The target is FMN reductase from Neolewinella.

Target sequence: MAKTLIVMGSARADGNTALAARSLKDSMGGKIINLLDHRIAPFDYGNDYPIDDAFLSMIKRVVIYDRLILASPVYWYSMSGPMKQFLDRFTDLLTYHKDLGRRLRGKELGVLSCSGDATVNPGFYEPFRLTADYLGMPYGPEHHAWVRGSRVELLEVK

Starting minibinder: VPSPDERAYRRAVRRFAAAQRRGDRAGVAEADRELREILARNGLEVPPDMQLTVMDYLLLGESVFD

A model of the two together, with the target as the first chain:
Amino acid sequence: MAKTLIVMGSARADGNTALAARSLKDSMGGKIINLLDHRIAPFDYGNDYPIDDAFLSMIKRVVIYDRLILASPVYWYSMSGPMKQFLDRFTDLLTYHKDLGRRLRGKELGVLSCSGDATVNPGFYEPFRLTADYLGMPYGPEHHAWVRGSRVELLEVK
Amino acid sequence: VPSPDERAYRRAVRRFAAAQRRGDRAGVAEADRELREILARNGLEVPPDMQLTVMDYLLLGESVFD
């Protein structure tokens, strides 16, 4: 049984990131969630979010799994806006929701990048690695999906 | 065609939500127990000390039965 949760954050619902995530799921198993299918408001210092905000529910899903894979296209050497907005909300796990945040300790955090290039600037992964370290999440794996049209080639980066 | 577990899960979420709306603590606990049992049969064990909302159960169902 797959215990991997792939959370994809792209600017589009049906683009290269979706192809990449499906290819990784076919290779290693797991379940895919698309951040675009759920309302996740930008980080708010006052912790004032819409009643239908899904961030905490998504983290509870992550806690139930063994491994979280964050799947993002490479935009200007970095993660997508939706993915960055998702990571910004992790601040709430250090303040208002510490108990839930502590449940991430020991869960693996891996990354799936995707682009039209066969290689990825190593700096792309650094924010994810540092986030994993801070949260006590063992870091890895790093995969890159080289997407050309409908073709996907999965490359293990680390 | 939904499996028996998926149908049972959907019914239990409705009972969970209805019990919450009417303040029926025993009904909430019974529905919560059933939901956790169905998830466990389908490979997702929820930590016993983690409380879940209606939204949490709806989203988990998507993961399990999609």

All structures and binding outcomes here were computed, and none was measured.

The first step put glutamine in place of the binder's Leu52 and arginine in place of Asp56, and predicted binding was sharply reduced. The variant could not be placed reliably on the target. Leu52 had only grazed target Lys60, but Asp56, in the binder's third helix, had formed a salt bridge with that lysine and a hydrogen bond to target Ser57. Reversing its charge was the likelier problem.

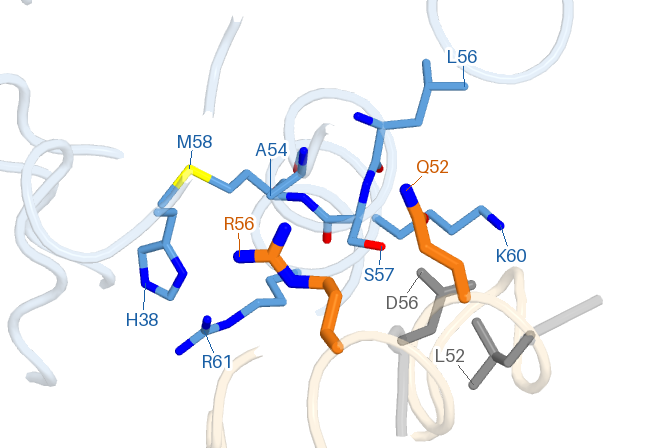
Arg56 and Gln52, overlaid on the earlier pose near target Ser57, Lys60 and Arg61, with old side chains gray, new ones orange and target residues blue. Here and below, any dashes link polar atoms that lie close in one sampled model; the text counts only contacts that most of the models share.

Aspartate in place of Leu59 and valine in place of Leu60 made a much poorer predicted binder, with no dependable pose. Both third-helix leucines had rested against target Arg61, and Leu60 also against Ile64. Shorter side chains may have left that surface uncovered.

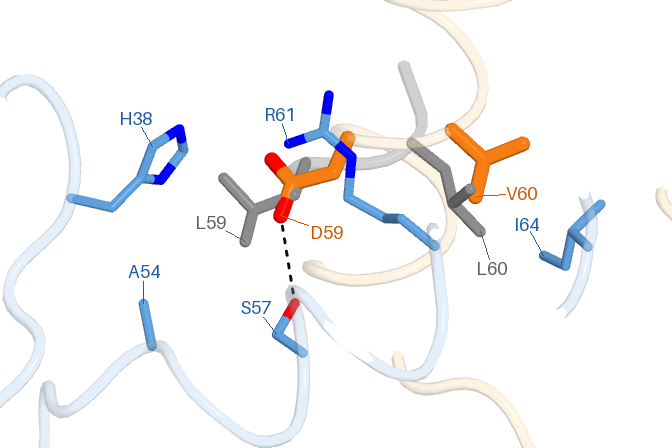
Asp59 and Val60 with target Ser57, Arg61 and Ile64.

With only aspartate in place of Leu59, predicted binding was again reduced, though less severely. The pose remained uncertain. Despite the positive charge of target Arg61, nonpolar packing apparently mattered more here than an opposite charge.

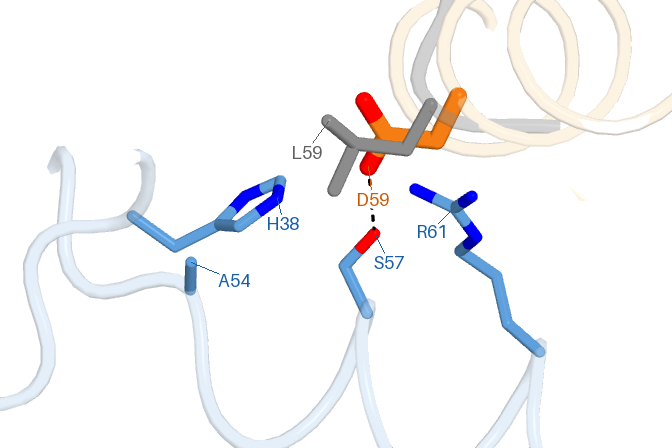
Asp59 with target His38, Ala54, Ser57 and Arg61.

Histidine in place of Asp56 left the binder far less likely to bind, by the model, and without a settled position. Histidine is bulkier and mostly neutral, so it presumably could not replace the salt bridge to target Lys60.

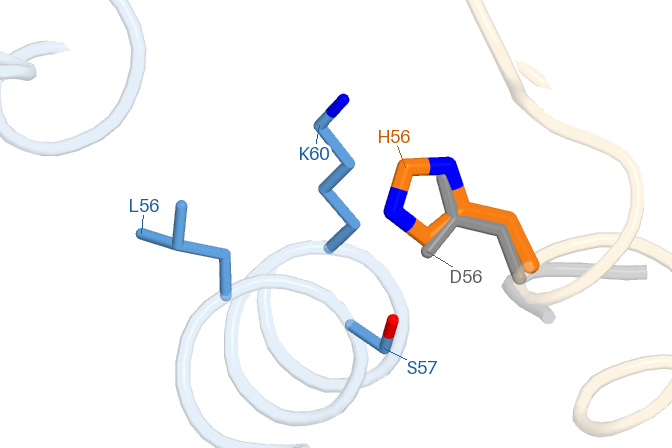
His56 with target Leu56, Ser57 and Lys60.

Aspartate in place of Ser63 improved predicted binding. This third-helix serine had hydrogen-bonded to target Arg61 and, through its backbone, to Lys31. The aspartate instead made a salt bridge with Arg61 and a hydrogen bond to target Tyr65, while binder Leu44 gained contact with target Lys3. The charge pairing probably explained the gain, and this became the best design so far.

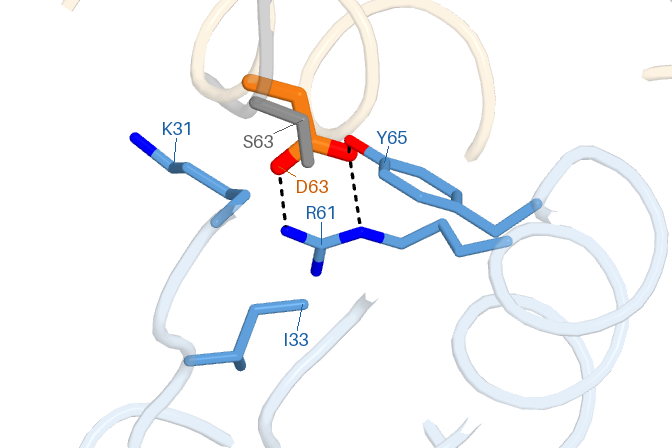
Asp63 with target Lys31, Arg61 and Tyr65.

Next came leucine in place of Pro47 and serine in place of Asp66, which greatly reduced predicted binding and gave no reliable pose. These loop residues had made only glancing contact, Pro47 with target Val63, Ile64 and Arg103, and Asp66 with target Lys31. The contacts did not explain the drop, though proline's rigidity may have shaped its loop.

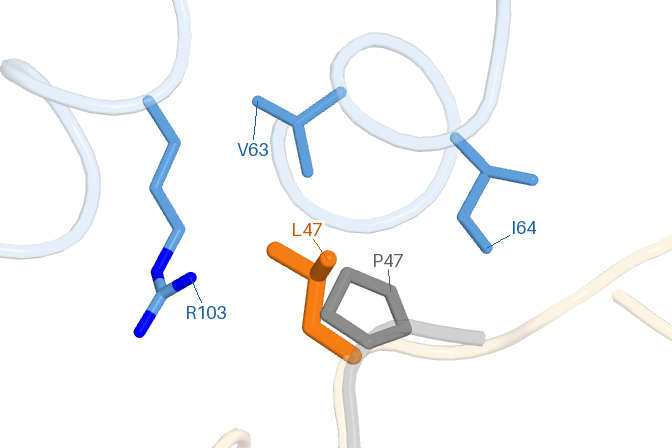
Leu47 with target Val63, Ile64 and Arg103.

A design with glutamate in place of Gly43 and alanine in place of Leu44 was a far poorer predicted binder. Its placement was unclear. In this loop, Gly43 had brushed target Lys3, while Leu44 had lain against Lys3, Ile64 and Tyr65. Either the loss of nonpolar bulk or the loss of glycine's backbone freedom could have been responsible.

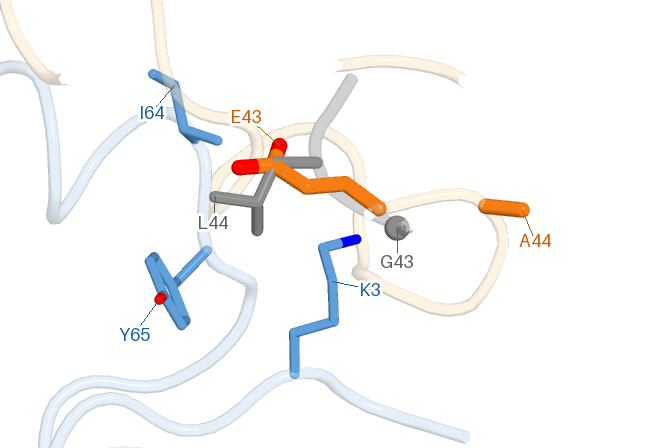
Glu43 and Ala44, overlaid on the earlier pose near target Lys3, Ile64 and Tyr65.

Proline in place of Asp56, together with tyrosine in place of Leu59, made binding much less likely, by the model. No trustworthy complex emerged. Proline removed the charge that paired with target Lys60 and could have distorted the helix, so little could be concluded about tyrosine as a partner for target Arg61.

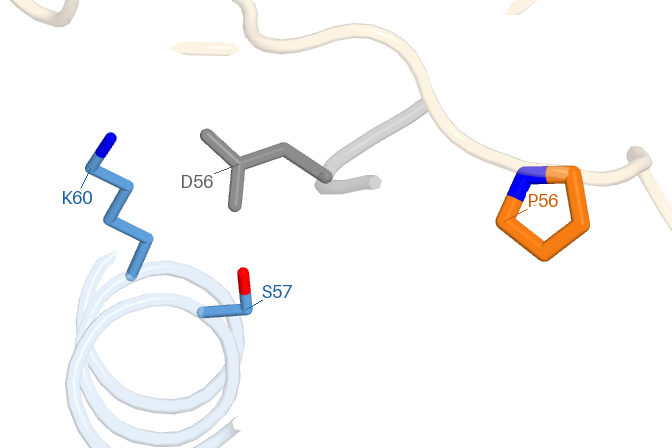
Pro56, overlaid on the earlier pose near target Ser57 and Lys60.

With glutamate in place of Met50 and glutamine in place of Leu59, predicted binding was heavily reduced and the pose was ill defined. Met50 had reached from its loop to target Lys60, Val63, Ile64 and Arg103, and Leu59 had leaned on Arg61. Both mutations put polar groups where nonpolar ones had packed, a plausible cause.

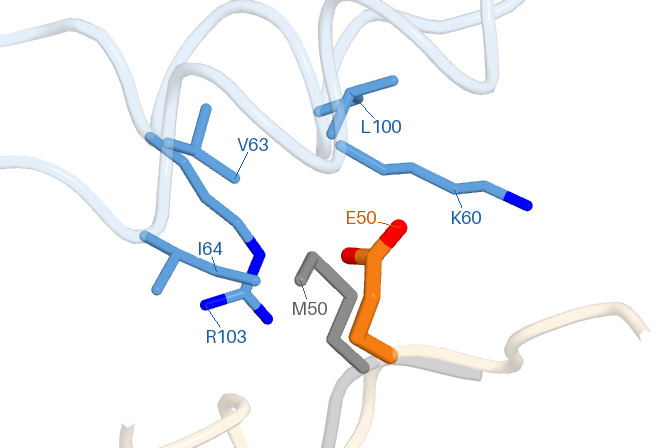
Glu50 with target Lys60, Val63, Ile64, Leu100 and Arg103.

Glutamate in place of Asp49 and histidine in place of Met50 gave a much poorer predicted binder that could not be positioned with certainty. Asp49 had formed a salt bridge from the loop to target Arg103. Glutamate kept the charge but lengthened the reach, while histidine may have been too polar and rigid for the patch around target Val63.

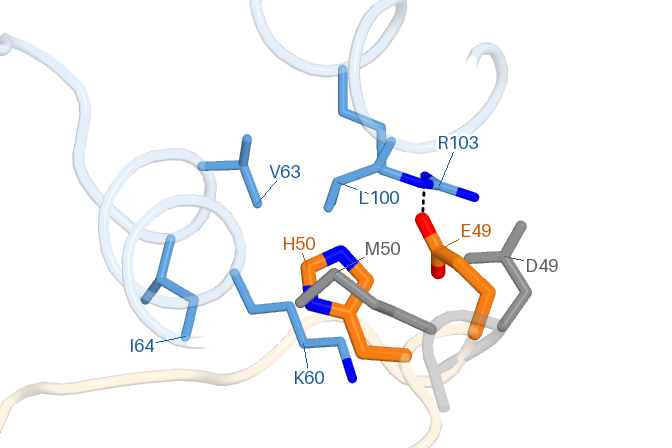
Glu49 and His50 with target Lys60, Val63, Ile64 and Arg103.

Phenylalanine in place of Leu59 and tyrosine in place of Leu60 produced a better predicted binder. Leu59 had touched only target Arg61, whereas Phe59 also reached His38 and Ser57. Tyr60 kept leucine's contact with target Ile64, lay along Lys60 and hydrogen-bonded to that lysine's backbone. Binder Glu62 gained a salt bridge with target Arg61, though binder Leu44 and Met50 lost some packing. The rings probably helped by covering more surface, but their separate effects were unknown. Both were carried forward.

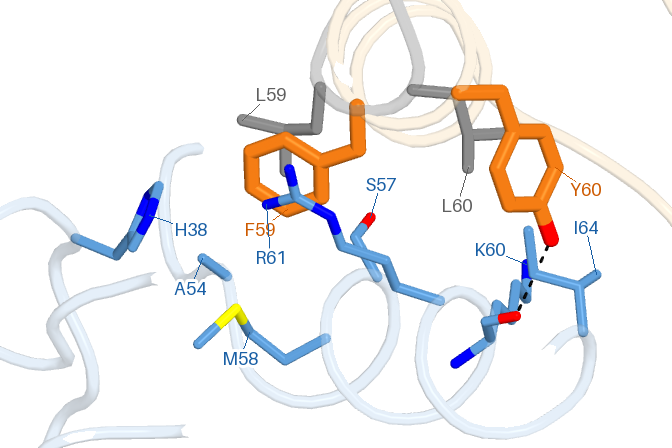
Phe59 and Tyr60 with target His38, Ser57, Lys60, Arg61 and Ile64.

When asparagine was put in place of Asp56 and methionine in place of Asp66, predicted binding was greatly reduced. Asn56 still sat against target Ser57 and Lys60 and hydrogen-bonded to the serine's backbone, but the salt bridge was gone. Position 66 only skimmed target Lys31 before and after, which pointed to the missing charge at 56 without proving it.

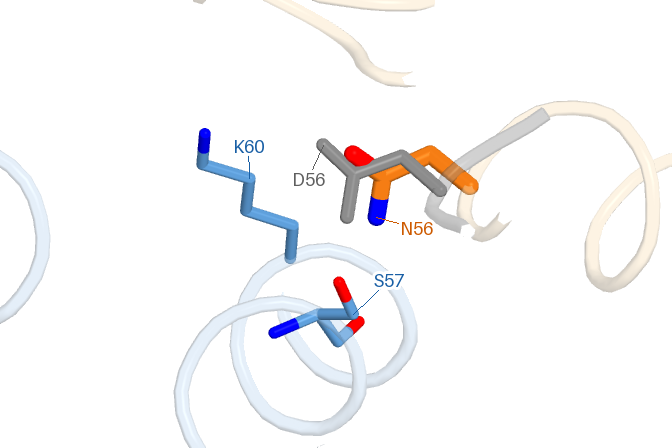
Asn56 with target Ser57 and Lys60.

Valine in place of Leu44 and leucine in place of Tyr57 made the binder more likely to bind, by the model. Val44 kept the contact with target Ile64, and neither residue at binder position 57, in the third helix, touched the target consistently. Binder Pro47 now rested on target Val63 and Arg103, so the loop may have settled closer, though neither mutation could be credited alone. This became the best design so far.

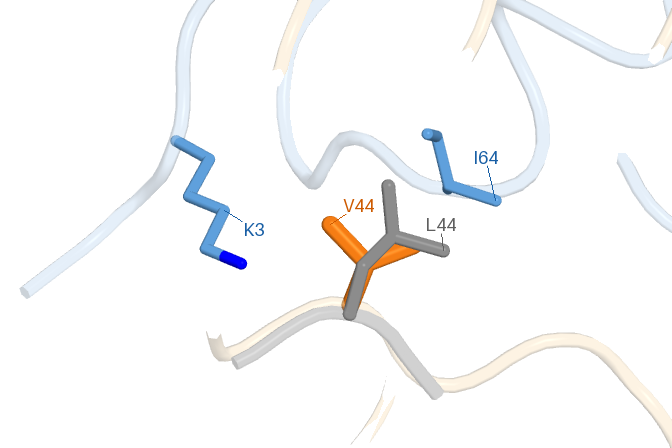
Val44 with target Lys3 and Ile64.

Glutamate in place of Asp49, this time alone, left predicted binding essentially unchanged. The salt bridge with target Arg103 faded to a slight contact, suggesting that it was dispensable and that histidine at 50 had driven the earlier paired loss. Asp49 was retained.

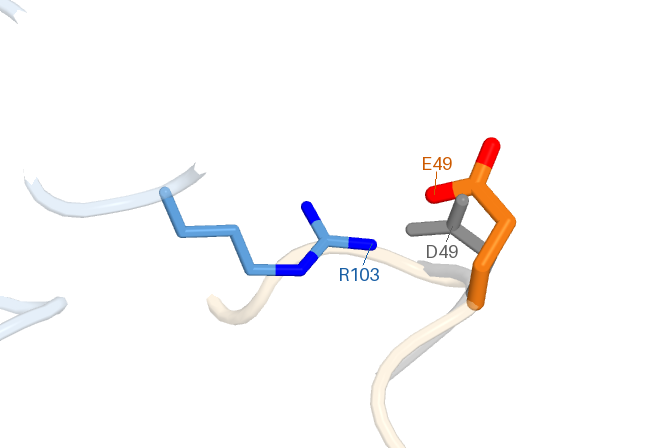
Glu49 with target Arg103.

Leucine in place of both Asp56 and Tyr60 yielded a far poorer predicted binder. Leu56 touched target Lys60 and Arg61 but made neither the salt bridge nor the hydrogen bond to Ser57. Leu60 lost tyrosine's contacts with target Lys60 and hardly reached Ile64. Binder Thr53 found a hydrogen bond to target Ser57, which apparently could not offset these losses.

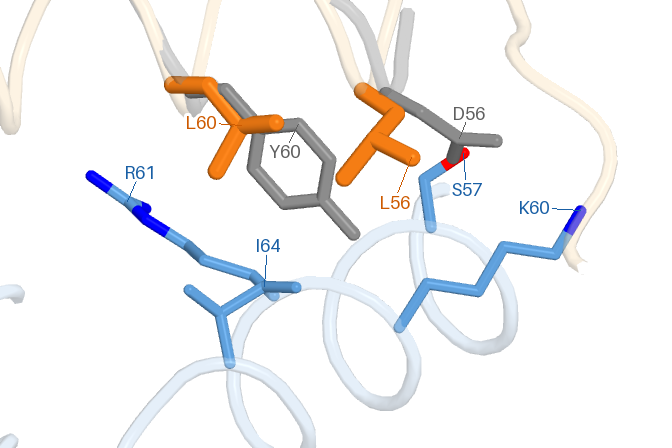
Leu56 and Leu60 with target Ser57, Lys60, Arg61 and Ile64.

With tryptophan in place of Met50 and arginine in place of Phe59, predicted binding was strongly reduced. Trp50 kept methionine's contacts and added target Leu100, although binder Asp49 lost its salt bridge. Phe59 had by then spanned target His38, Ala54, Ser57, Met58 and Arg61, but Arg59 touched only Arg61, bringing two positive charges together. Repulsion and lost packing were likely causes, and tryptophan's own effect remained unknown.

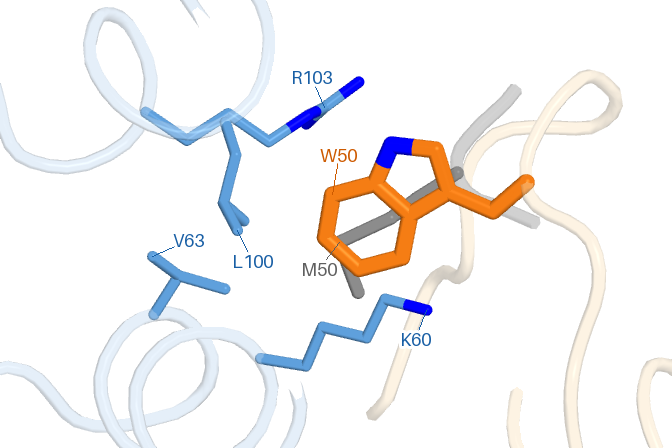
Trp50 with target Lys60, Val63, Leu100 and Arg103.

The best design overall carried Val44, Leu57, Phe59, Tyr60 and Asp63. It was a far better predicted binder than the starting design, with a confidently modelled interface.

Final sequence: VPSPDERAYRRAVRRFAAAQRRGDRAGVAEADRELREILARNGVEVPPDMQLTVMDLLFYGEDVFD

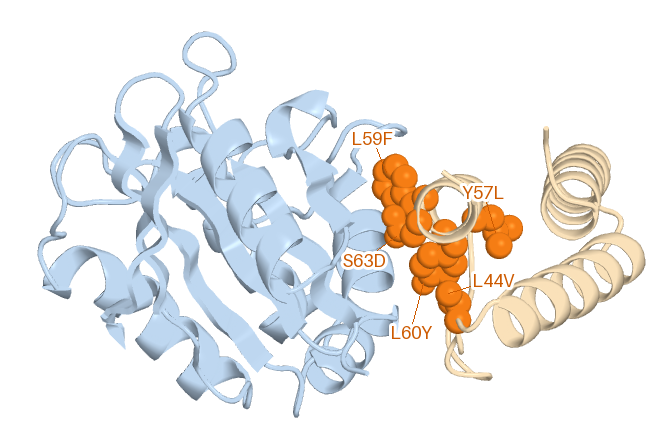
The final complex, with the target pale blue, the binder pale orange and side chains that differ from the start as orange spheres.

The predictions favored a binder that paired acidic side chains with the target's Lys60 and Arg61 and covered the surrounding surface with nonpolar ones. Binder position 56 called for aspartate, facing target Lys60 and Ser57, since every variant without it was a much poorer predicted binder. Aspartate at binder position 63 suited target Arg61 and Tyr65, with binder Glu62 also pairing with the arginine. Between them, the favored combination was phenylalanine at 59, over the patch from target His38 to Arg61, and tyrosine at 60, against Lys60 and Ile64.

In the binder's loop, the preferred design had valine at 44 on target Ile64, with proline at 47 and methionine at 50 on Val63 and Arg103. Position 49 accepted either acidic residue. The predictions argued against removing the charge at 56 or placing a charge at 59. Less certainly, because these mutations came in pairs, they also disfavored polar residues at 50 and smaller side chains at 60.